Engineer: The target is ferrous iron transport protein A from Allomuricauda: MVTVAELEHGQKGVIKEFSDNILPIKLLELGCLPGNMVELVQVAPLKDPIYINVNGSHIAIRRSLAKQIEIDIQEDPKAI

The starting binder is an antibody Fv: VH: QVQLQESGPGLVAPSQSLSITCTVSGFSLTSYNVNWVRQPPGKGLEWLGMINTDDYKAYNSALKSRLSISKDNSKSQVFLKMNSLHTDDTARYYCARQHKGTLDYWGQGTTLTVSS VL: DIVLTQSPASLSASVGETVTITCRASGNVRYLLAWYQQKQGKSPQLLVYYISRLADGVPSRFSGSGSGTQYSLKINSLQPDDFGSYYCQHNGYRSTTFGGGTKLEIK

A model of the two together, with the target as the first chain:
Amino acid sequence: MVTVAELEHGQKGVIKEFSDNILPIKLLELGCLPGNMVELVQVAPLKDPIYINVNGSHIAIRRSLAKQIEIDIQEDPKAI
Amino acid sequence: QVQLQESGPGLVAPSQSLSITCTVSGFSLTSYNVNWVRQPPGKGLEWLGMINTDDYKAYNSALKSRLSISKDNSKSQVFLKMNSLHTDDTARYYCARQHKGTLDYWGQGTTLTVSS
Amino acid sequence: DIVLTQSPASLSASVGETVTITCRASGNVRYLLAWYQQKQGKSPQLLVYYISRLADGVPSRFSGSGSGTQYSLKINSLQPDDFGSYYCQHNGYRSTTFGGGTKLEIK
Repeated sequence: MVTVAELEHGQKGVIKEFSDNILPIKLLELGCLPGNMVELVQVAPLKDPIYINVNGSHIAIRRSLAKQIEIDIQEDPKAI
Repeated sequence: QVQLQESGPGLVAPSQSLSITCTVSGFSLTSYNVNWVRQPPGKGLEWLGMINTDDYKAYNSALKSRLSISKDNSKSQVFLKMNSLHTDDTARYYCARQHKGTLDYWGQGTTLTVSS
Repeated sequence: DIVLTQSPASLSASVGETVTITCRASGNVRYLLAWYQQKQGKSPQLLVYYISRLADGVPSRFSGSGSGTQYSLKINSLQPDDFGSYYCQHNGYRSTTFGGGTKLEIK
């Protein structure tokens, strides 16, 4: 399972789904929805939180929350 | 203020290709996903596909081999192409803005008739 | 892919009655279930999202509910303007799906 927490700087992913734990309505309200793009923008100096761009909106999240967001890493278009 | 408007050819022969343009205003294609949905006469809604803010695309698996979605952010346009048309493709075609996992604004739709 | 099965396919009711339309999902919708209204000759309009939240401008006589695989749209005190078709919808990663629709006819 690849999650938002595994993004490298500048790497993008497409949100697949959330962990089967608690349904995180707050994440839906922040734009973390299936099919939306997510990109790692920056990591805080203490390596937590991380700053992500979700479908054009910039938010900060804890790595613990990022681990609940399953993604497909978007490969270089030429690698298709 | 949010508006979407579809324009297409109206009538196309079988085996030809369809091209429909969705022109949007009141929002940016870099901030919102757009979906395509069709409705055959007297029948229900059928999702065709979507394009997200960064050109990721998903398609109805039954139609995927015949569909292509693209966009031009600077022109505020989203494009639907469908190849190898059948008479069963006769329908009203809609584009719709996706927000919060739903389709909150829809165009008026454009009718495609596939007939010889 | 999630399959949505709506029932009934059609329904007649009088003004002032309360009706319930159901949508059964073949799997977990993960809160991403919505309802749309389509009046004759018009584009669909969003009524409910996230199972139970009303879209802006939607009267409170509409309500959504459900959990697991069973979801419902309830319309209290039917008005003449409520006739038309109703669709449930799920937003998934690989596809978005609609229910088959329910046609509501006002007697």

How does it sit?

Analyst: Every structure and binding outcome here is computed, not measured. Numbering runs sequentially along each chain; binder residues are marked heavy or light.

Heavy D54 forms a salt bridge with target K12, heavy Y56 rests against V14, and heavy N33 and heavy N52 hydrogen-bond to N36 and the G35 backbone, respectively. Light Y31, L32 and Y50 cover a hydrophobic patch including target I25, L28, L33 and P34. Light R30 pairs with target E17 and D20, light R53 pairs with E29, and light Y93 lies across the strand residues V14, K16 and D72.

Engineer: What does light Y93→W do?

Analyst: Predicted binding is essentially unchanged. Tryptophan trades target V14 for P34 and loses the hydrogen bond to D72, while light R30 gains one to the F18 backbone. The starting design remains the incumbent, the best so far, on which each new design is built.

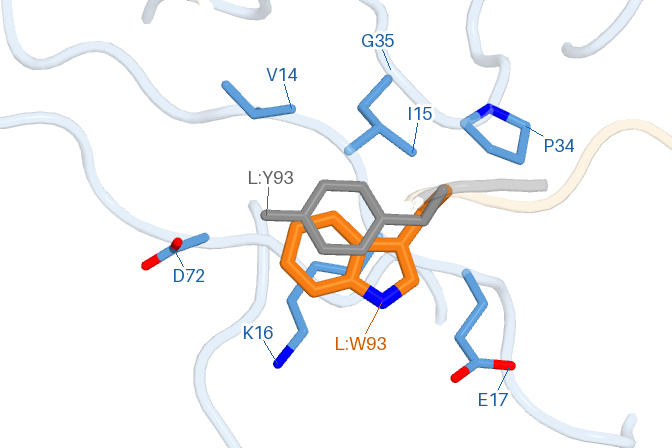
Light Y93→W near target V14, K16, P34 and D72, with the old side chain gray, the new one orange and target residues blue. Only one of the repeated predictions is pictured each time, with dashes for its possible hydrogen bonds; the text goes by what most predictions agree on, which may be fewer bonds.

Engineer: And light R30→K/N91→L?

Analyst: Predicted binding is improved, making this the incumbent. Lysine keeps the salt bridge to target E17, drops D20 and hydrogen-bonds to the F18 backbone. Leucine grazes target L33 as well as P34, and may suit those nonpolar neighbors better than asparagine, though this design cannot separate the mutations.

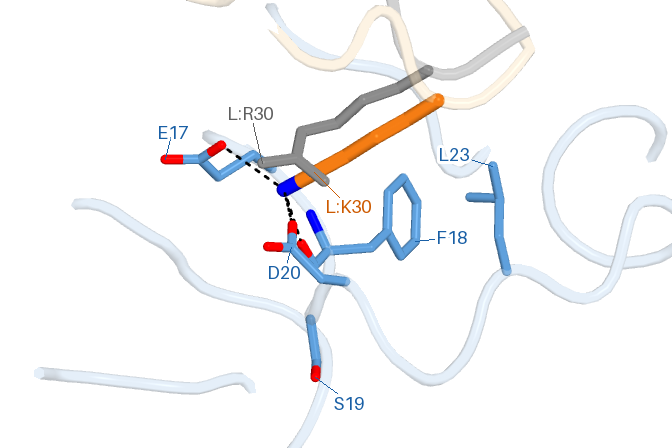
Light R30→K beside target E17, F18 and D20.

Engineer: How about heavy N52→T with light K30→R/Y31→K?

Analyst: Predicted binding is sharply reduced. In the incumbent, heavy N52 bonds to the target G35 backbone and touches M37, light K30 holds E17, and light Y31 skims L28. The variant cannot be placed reliably, so there are no new contacts to explain the loss.

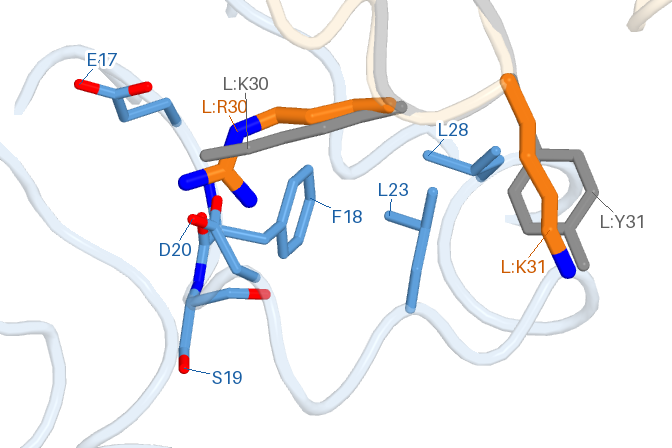
Light K30→R/Y31→K laid onto the earlier design's pose, near target E17, F18 and L28.

Engineer: What about heavy N52→T with light Y31→H?

Analyst: This design also has greatly reduced predicted binding. Histidine meets target L28 and bonds to the N21 backbone, but threonine loses the G35 hydrogen bond and M37 contact, and heavy D54 loses its bridge to K12. Threonine may be too short to replace the amide; it is common to both steep losses, though never tested alone.

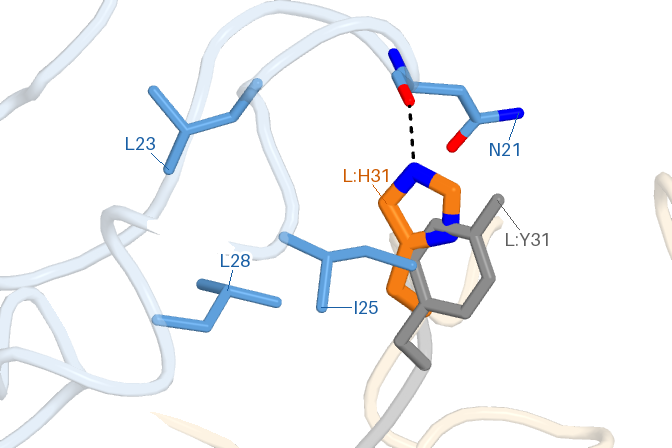
Light Y31→H among target N21, L23, I25 and L28.

Engineer: What follows from light K30→S/Y50→N?

Analyst: Predicted binding is reduced. Serine gives up the bonds to target E17 and F18. Asparagine scarcely reaches L28, whereas tyrosine covers the helix at I25 and L28 and bonds to its backbone. Either shortened side chain could be responsible.

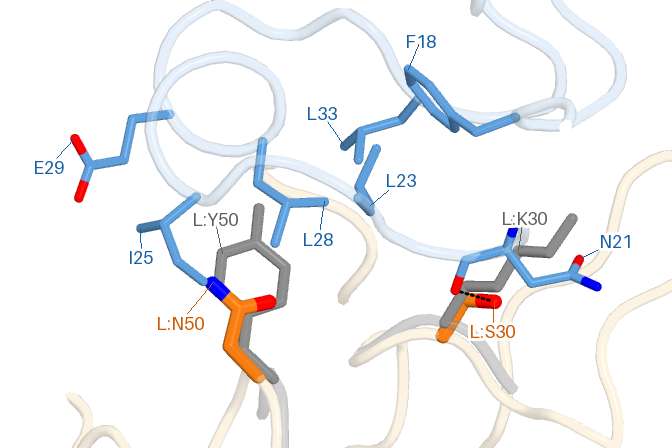
Light K30→S/Y50→N with target F18, L23, I25 and L28.

Engineer: And heavy G101→Q?

Analyst: That mutation reduces predicted binding. Both residues only brush target L33, and heavy K100 even gains a hydrogen bond to the E29 backbone, so contacts do not explain it. The loop may need glycine's flexibility or small size.

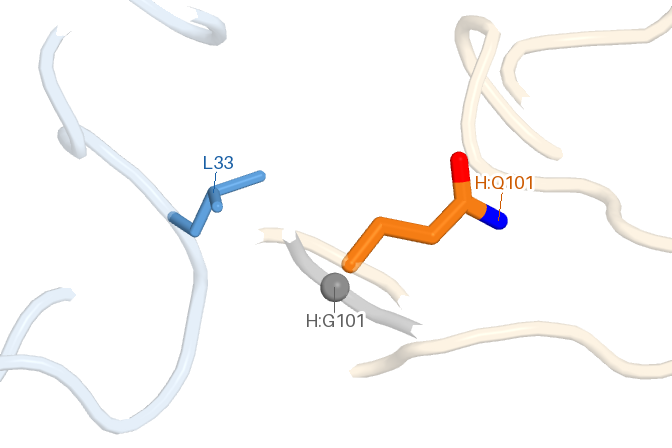
Heavy G101→Q next to target L33.

Engineer: What happens with heavy A58→R?

Analyst: Predicted binding stays about the same. Neither residue makes lasting contact with the target, and a new contact between light Y93 and target I15 brings no evident benefit.

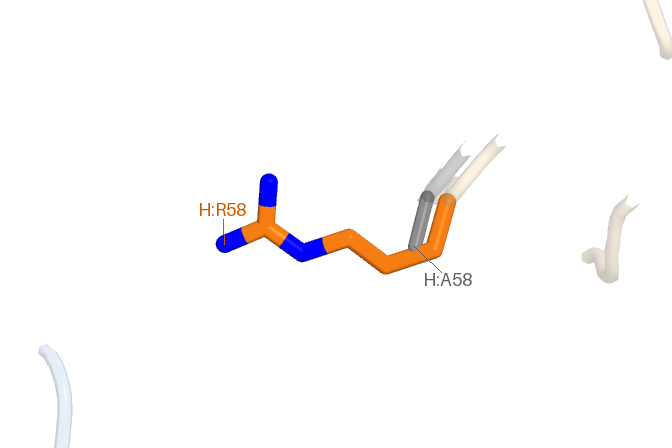
Heavy A58→R, with no target residue close enough to draw.

Engineer: How does light K30→N/Y31→L/L91→F fare?

Analyst: Its predicted binding is reduced. The new side chains meet target F18, L28 and P34, respectively, but the E17 salt bridge and F18 hydrogen bond disappear. Losing the positive charge is a plausible cause, as with serine, although neither design isolates it.

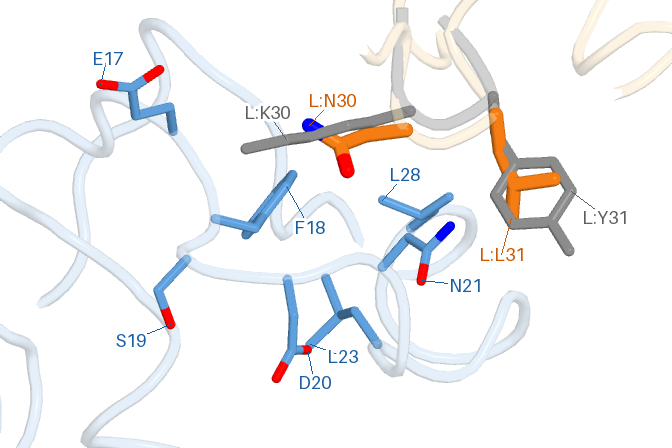
Light K30→N/Y31→L near target E17, F18 and L28.

Engineer: And heavy Y56→Q with light Y93→F?

Analyst: Together they reduce predicted binding. Glutamine still touches target V14. Phenylalanine keeps K16 and gains I15 but leaves V14 and D72, having no hydroxyl for the hydrogen bond. Tryptophan loses that bond without penalty, so it is unlikely to be the whole explanation.

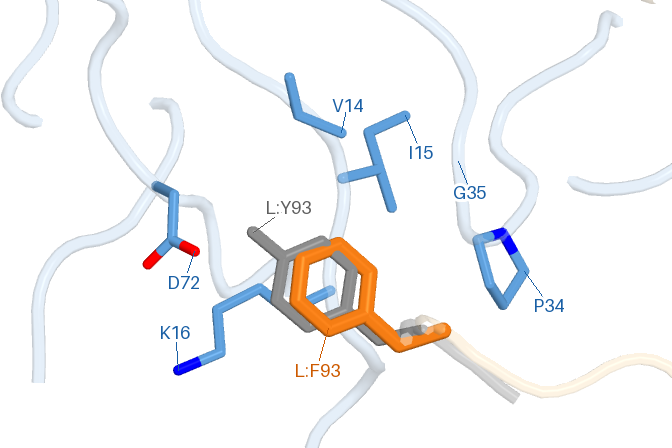
Light Y93→F beside target V14, I15, K16 and D72.

Engineer: What about heavy K100→R with light K30→R/Y31→K?

Analyst: Predicted binding holds roughly level. Heavy R100 grazes target L33 as lysine does, light R30 keeps the bonds to E17 and F18, and light K31 reaches the L23 backbone. Since the light pair is tolerated here, suspicion of heavy N52→T grows.

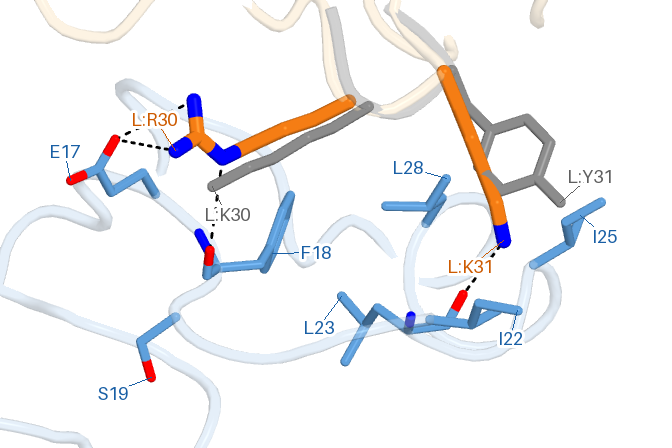
Light K30→R/Y31→K with target E17, F18 and L23.

Engineer: And light K30→R alone?

Analyst: There is little change in predicted binding. Arginine retains target E17 and F18 and regains D20, so either positive residue appears to serve. This points to light N91→L as the source of the earlier gain. The incumbent keeps lysine.

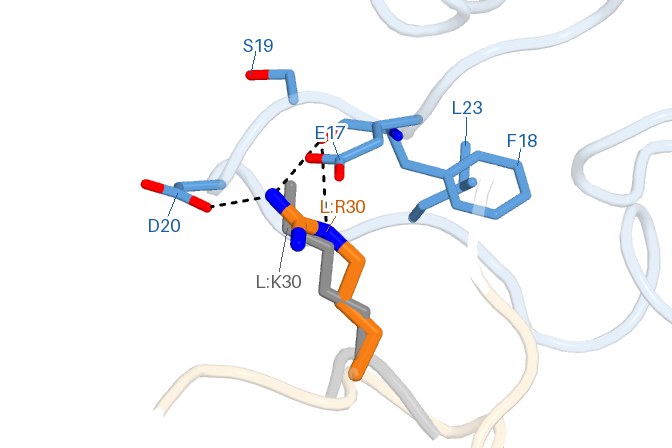
Light K30→R near target E17, F18 and D20.

Engineer: What does light N28→H do?

Analyst: It leaves predicted binding practically unchanged. A faint contact with target D20 disappears, as does the contact between light R53 and I25, suggesting that neither contributes much.

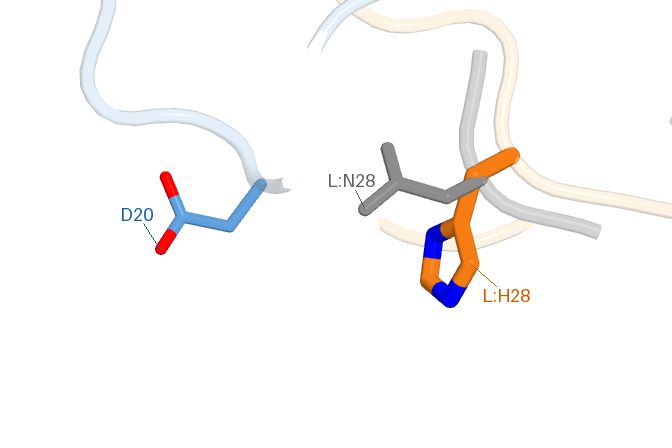
Light N28→H and target D20.

Engineer: How about light N28→D/Y31→K/L32→W?

Analyst: Predicted binding is greatly reduced. Aspartate makes no stable contact, lysine lies against target L28, and tryptophan adds F18 and L28 to leucine's L33 and P34. These contacts do not account for the loss. The bulky ring may strain the fit, or aspartate may repel target D20.

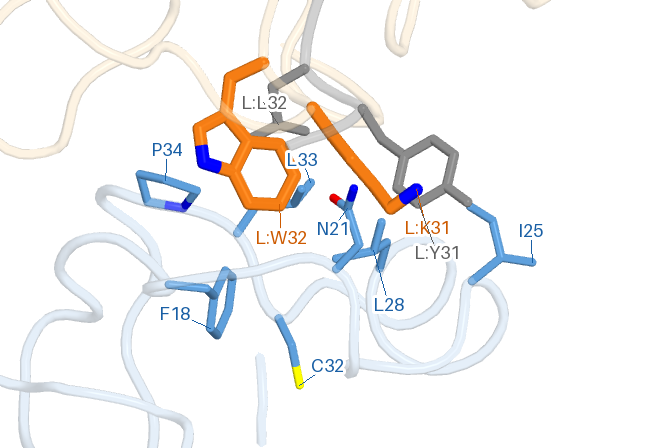
Light Y31→K/L32→W among target F18, L28, L33 and P34.

Engineer: And light R53→K?

Analyst: Predicted binding is much the same. Lysine loses contact with target I25 but preserves the E29 salt bridge, as its matching charge allows.

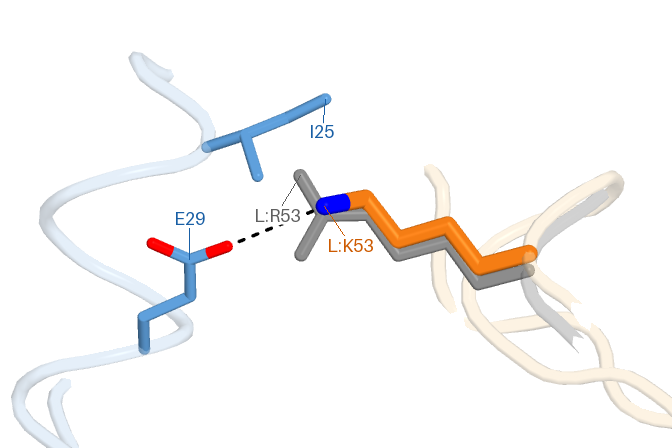
Light R53→K beside target I25 and E29.

Engineer: What happens with heavy D54→E?

Analyst: This mutation improves predicted binding and joins the incumbent. Glutamate keeps the salt bridge to target K12 and the M37 contact, and also packs against K12. Its extra methylene probably lets the charges meet more comfortably.

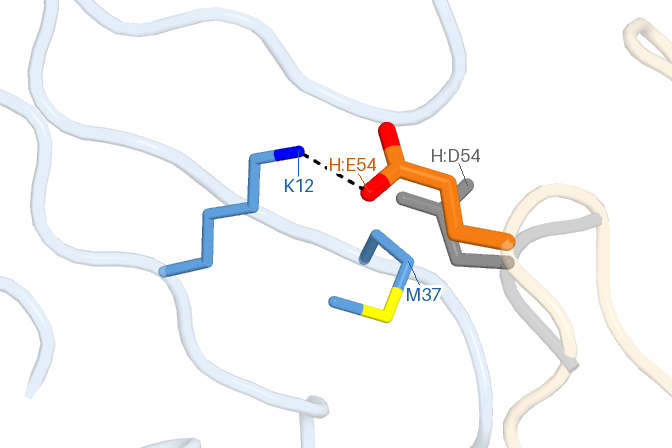
Heavy D54→E with target K12 and M37.

Engineer: And heavy A58→R/Q98→E/T102→N?

Analyst: Predicted binding is improved, and all three mutations carry forward. Arginine now skims target P34 and G35, glutamate loses glutamine's slight touch on P34, and heavy position 102 has no steady contact either way. Light R94 also loses a salt bridge to target D72. The contacts leave the gain unexplained, and arginine alone makes no evident difference in an earlier design, so no single mutation earns the credit.

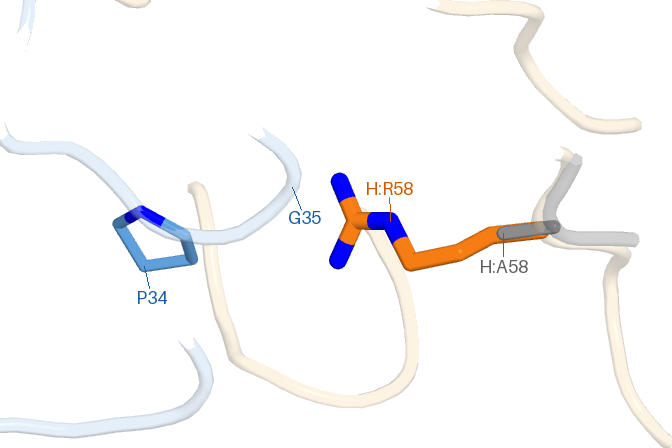
Heavy A58→R near target P34 and G35.

Engineer: What about heavy T53→I with light R53→Q?

Analyst: Predicted binding is about level, so the incumbent stays. Isoleucine sits more fully against target N55, while glutamine gives up the E29 salt bridge and heavy N52 loses M37. The effects may cancel, or each may be small.

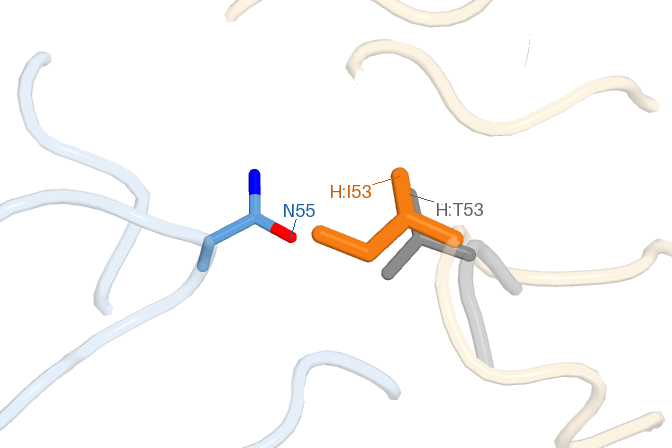
Heavy T53→I next to target N55.

Engineer: Which design comes out best overall?

Analyst: The one carrying heavy D54→E/A58→R/Q98→E/T102→N and light R30→K/N91→L. Its predicted binding is greatly improved over the start, and its interface is modelled with confidence.

Its sequence is: VH: QVQLQESGPGLVAPSQSLSITCTVSGFSLTSYNVNWVRQPPGKGLEWLGMINTEDYKRYNSALKSRLSISKDNSKSQVFLKMNSLHTDDTARYYCAREHKGNLDYWGQGTTLTVSS VL: DIVLTQSPASLSASVGETVTITCRASGNVKYLLAWYQQKQGKSPQLLVYYISRLADGVPSRFSGSGSGTQYSLKINSLQPDDFGSYYCQHLGYRSTTFGGGTKLEIK

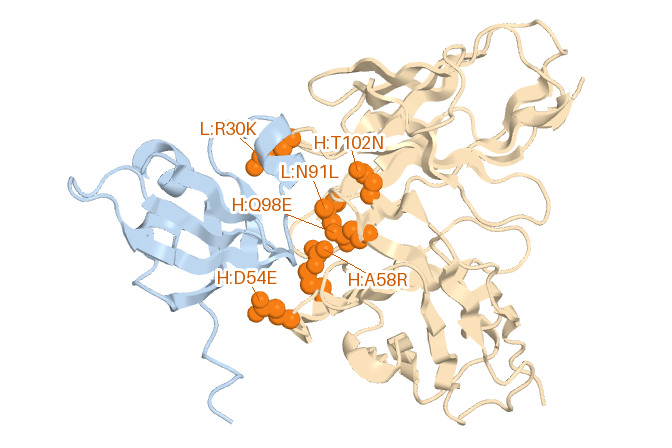
The whole final complex, with the target pale blue, the binder pale orange and side chains that differ from the start as orange spheres.

Engineer: What does this target want from a binder?

Analyst: The predictions favor a hydrophobic center flanked by complementary charges. Light L32 and L91 cover target L33 and P34, while light Y31 and Y50 cover the helix at I25 and L28. Around them, target K12 prefers glutamate to aspartate at heavy 54, and target E17 accepts lysine or arginine at light 30. The bridge from light R53 to target E29 looks more negotiable.

Along the target's strands, the predictions favor keeping heavy N52 for the G35 backbone, heavy Y56 by V14, and tyrosine or tryptophan at light 93 by K16. They also favor heavy R58, E98 and N102 as a set, for unclear reasons.

They disfavor glutamine in place of heavy G101. On evidence from combined mutations only, they also argue against threonine at heavy 52, short neutral residues at light 30 or 50, tryptophan at light 32 alongside aspartate at light 28, and glutamine at heavy 56 with phenylalanine at light 93. Added contact alone does not reliably improve predicted binding.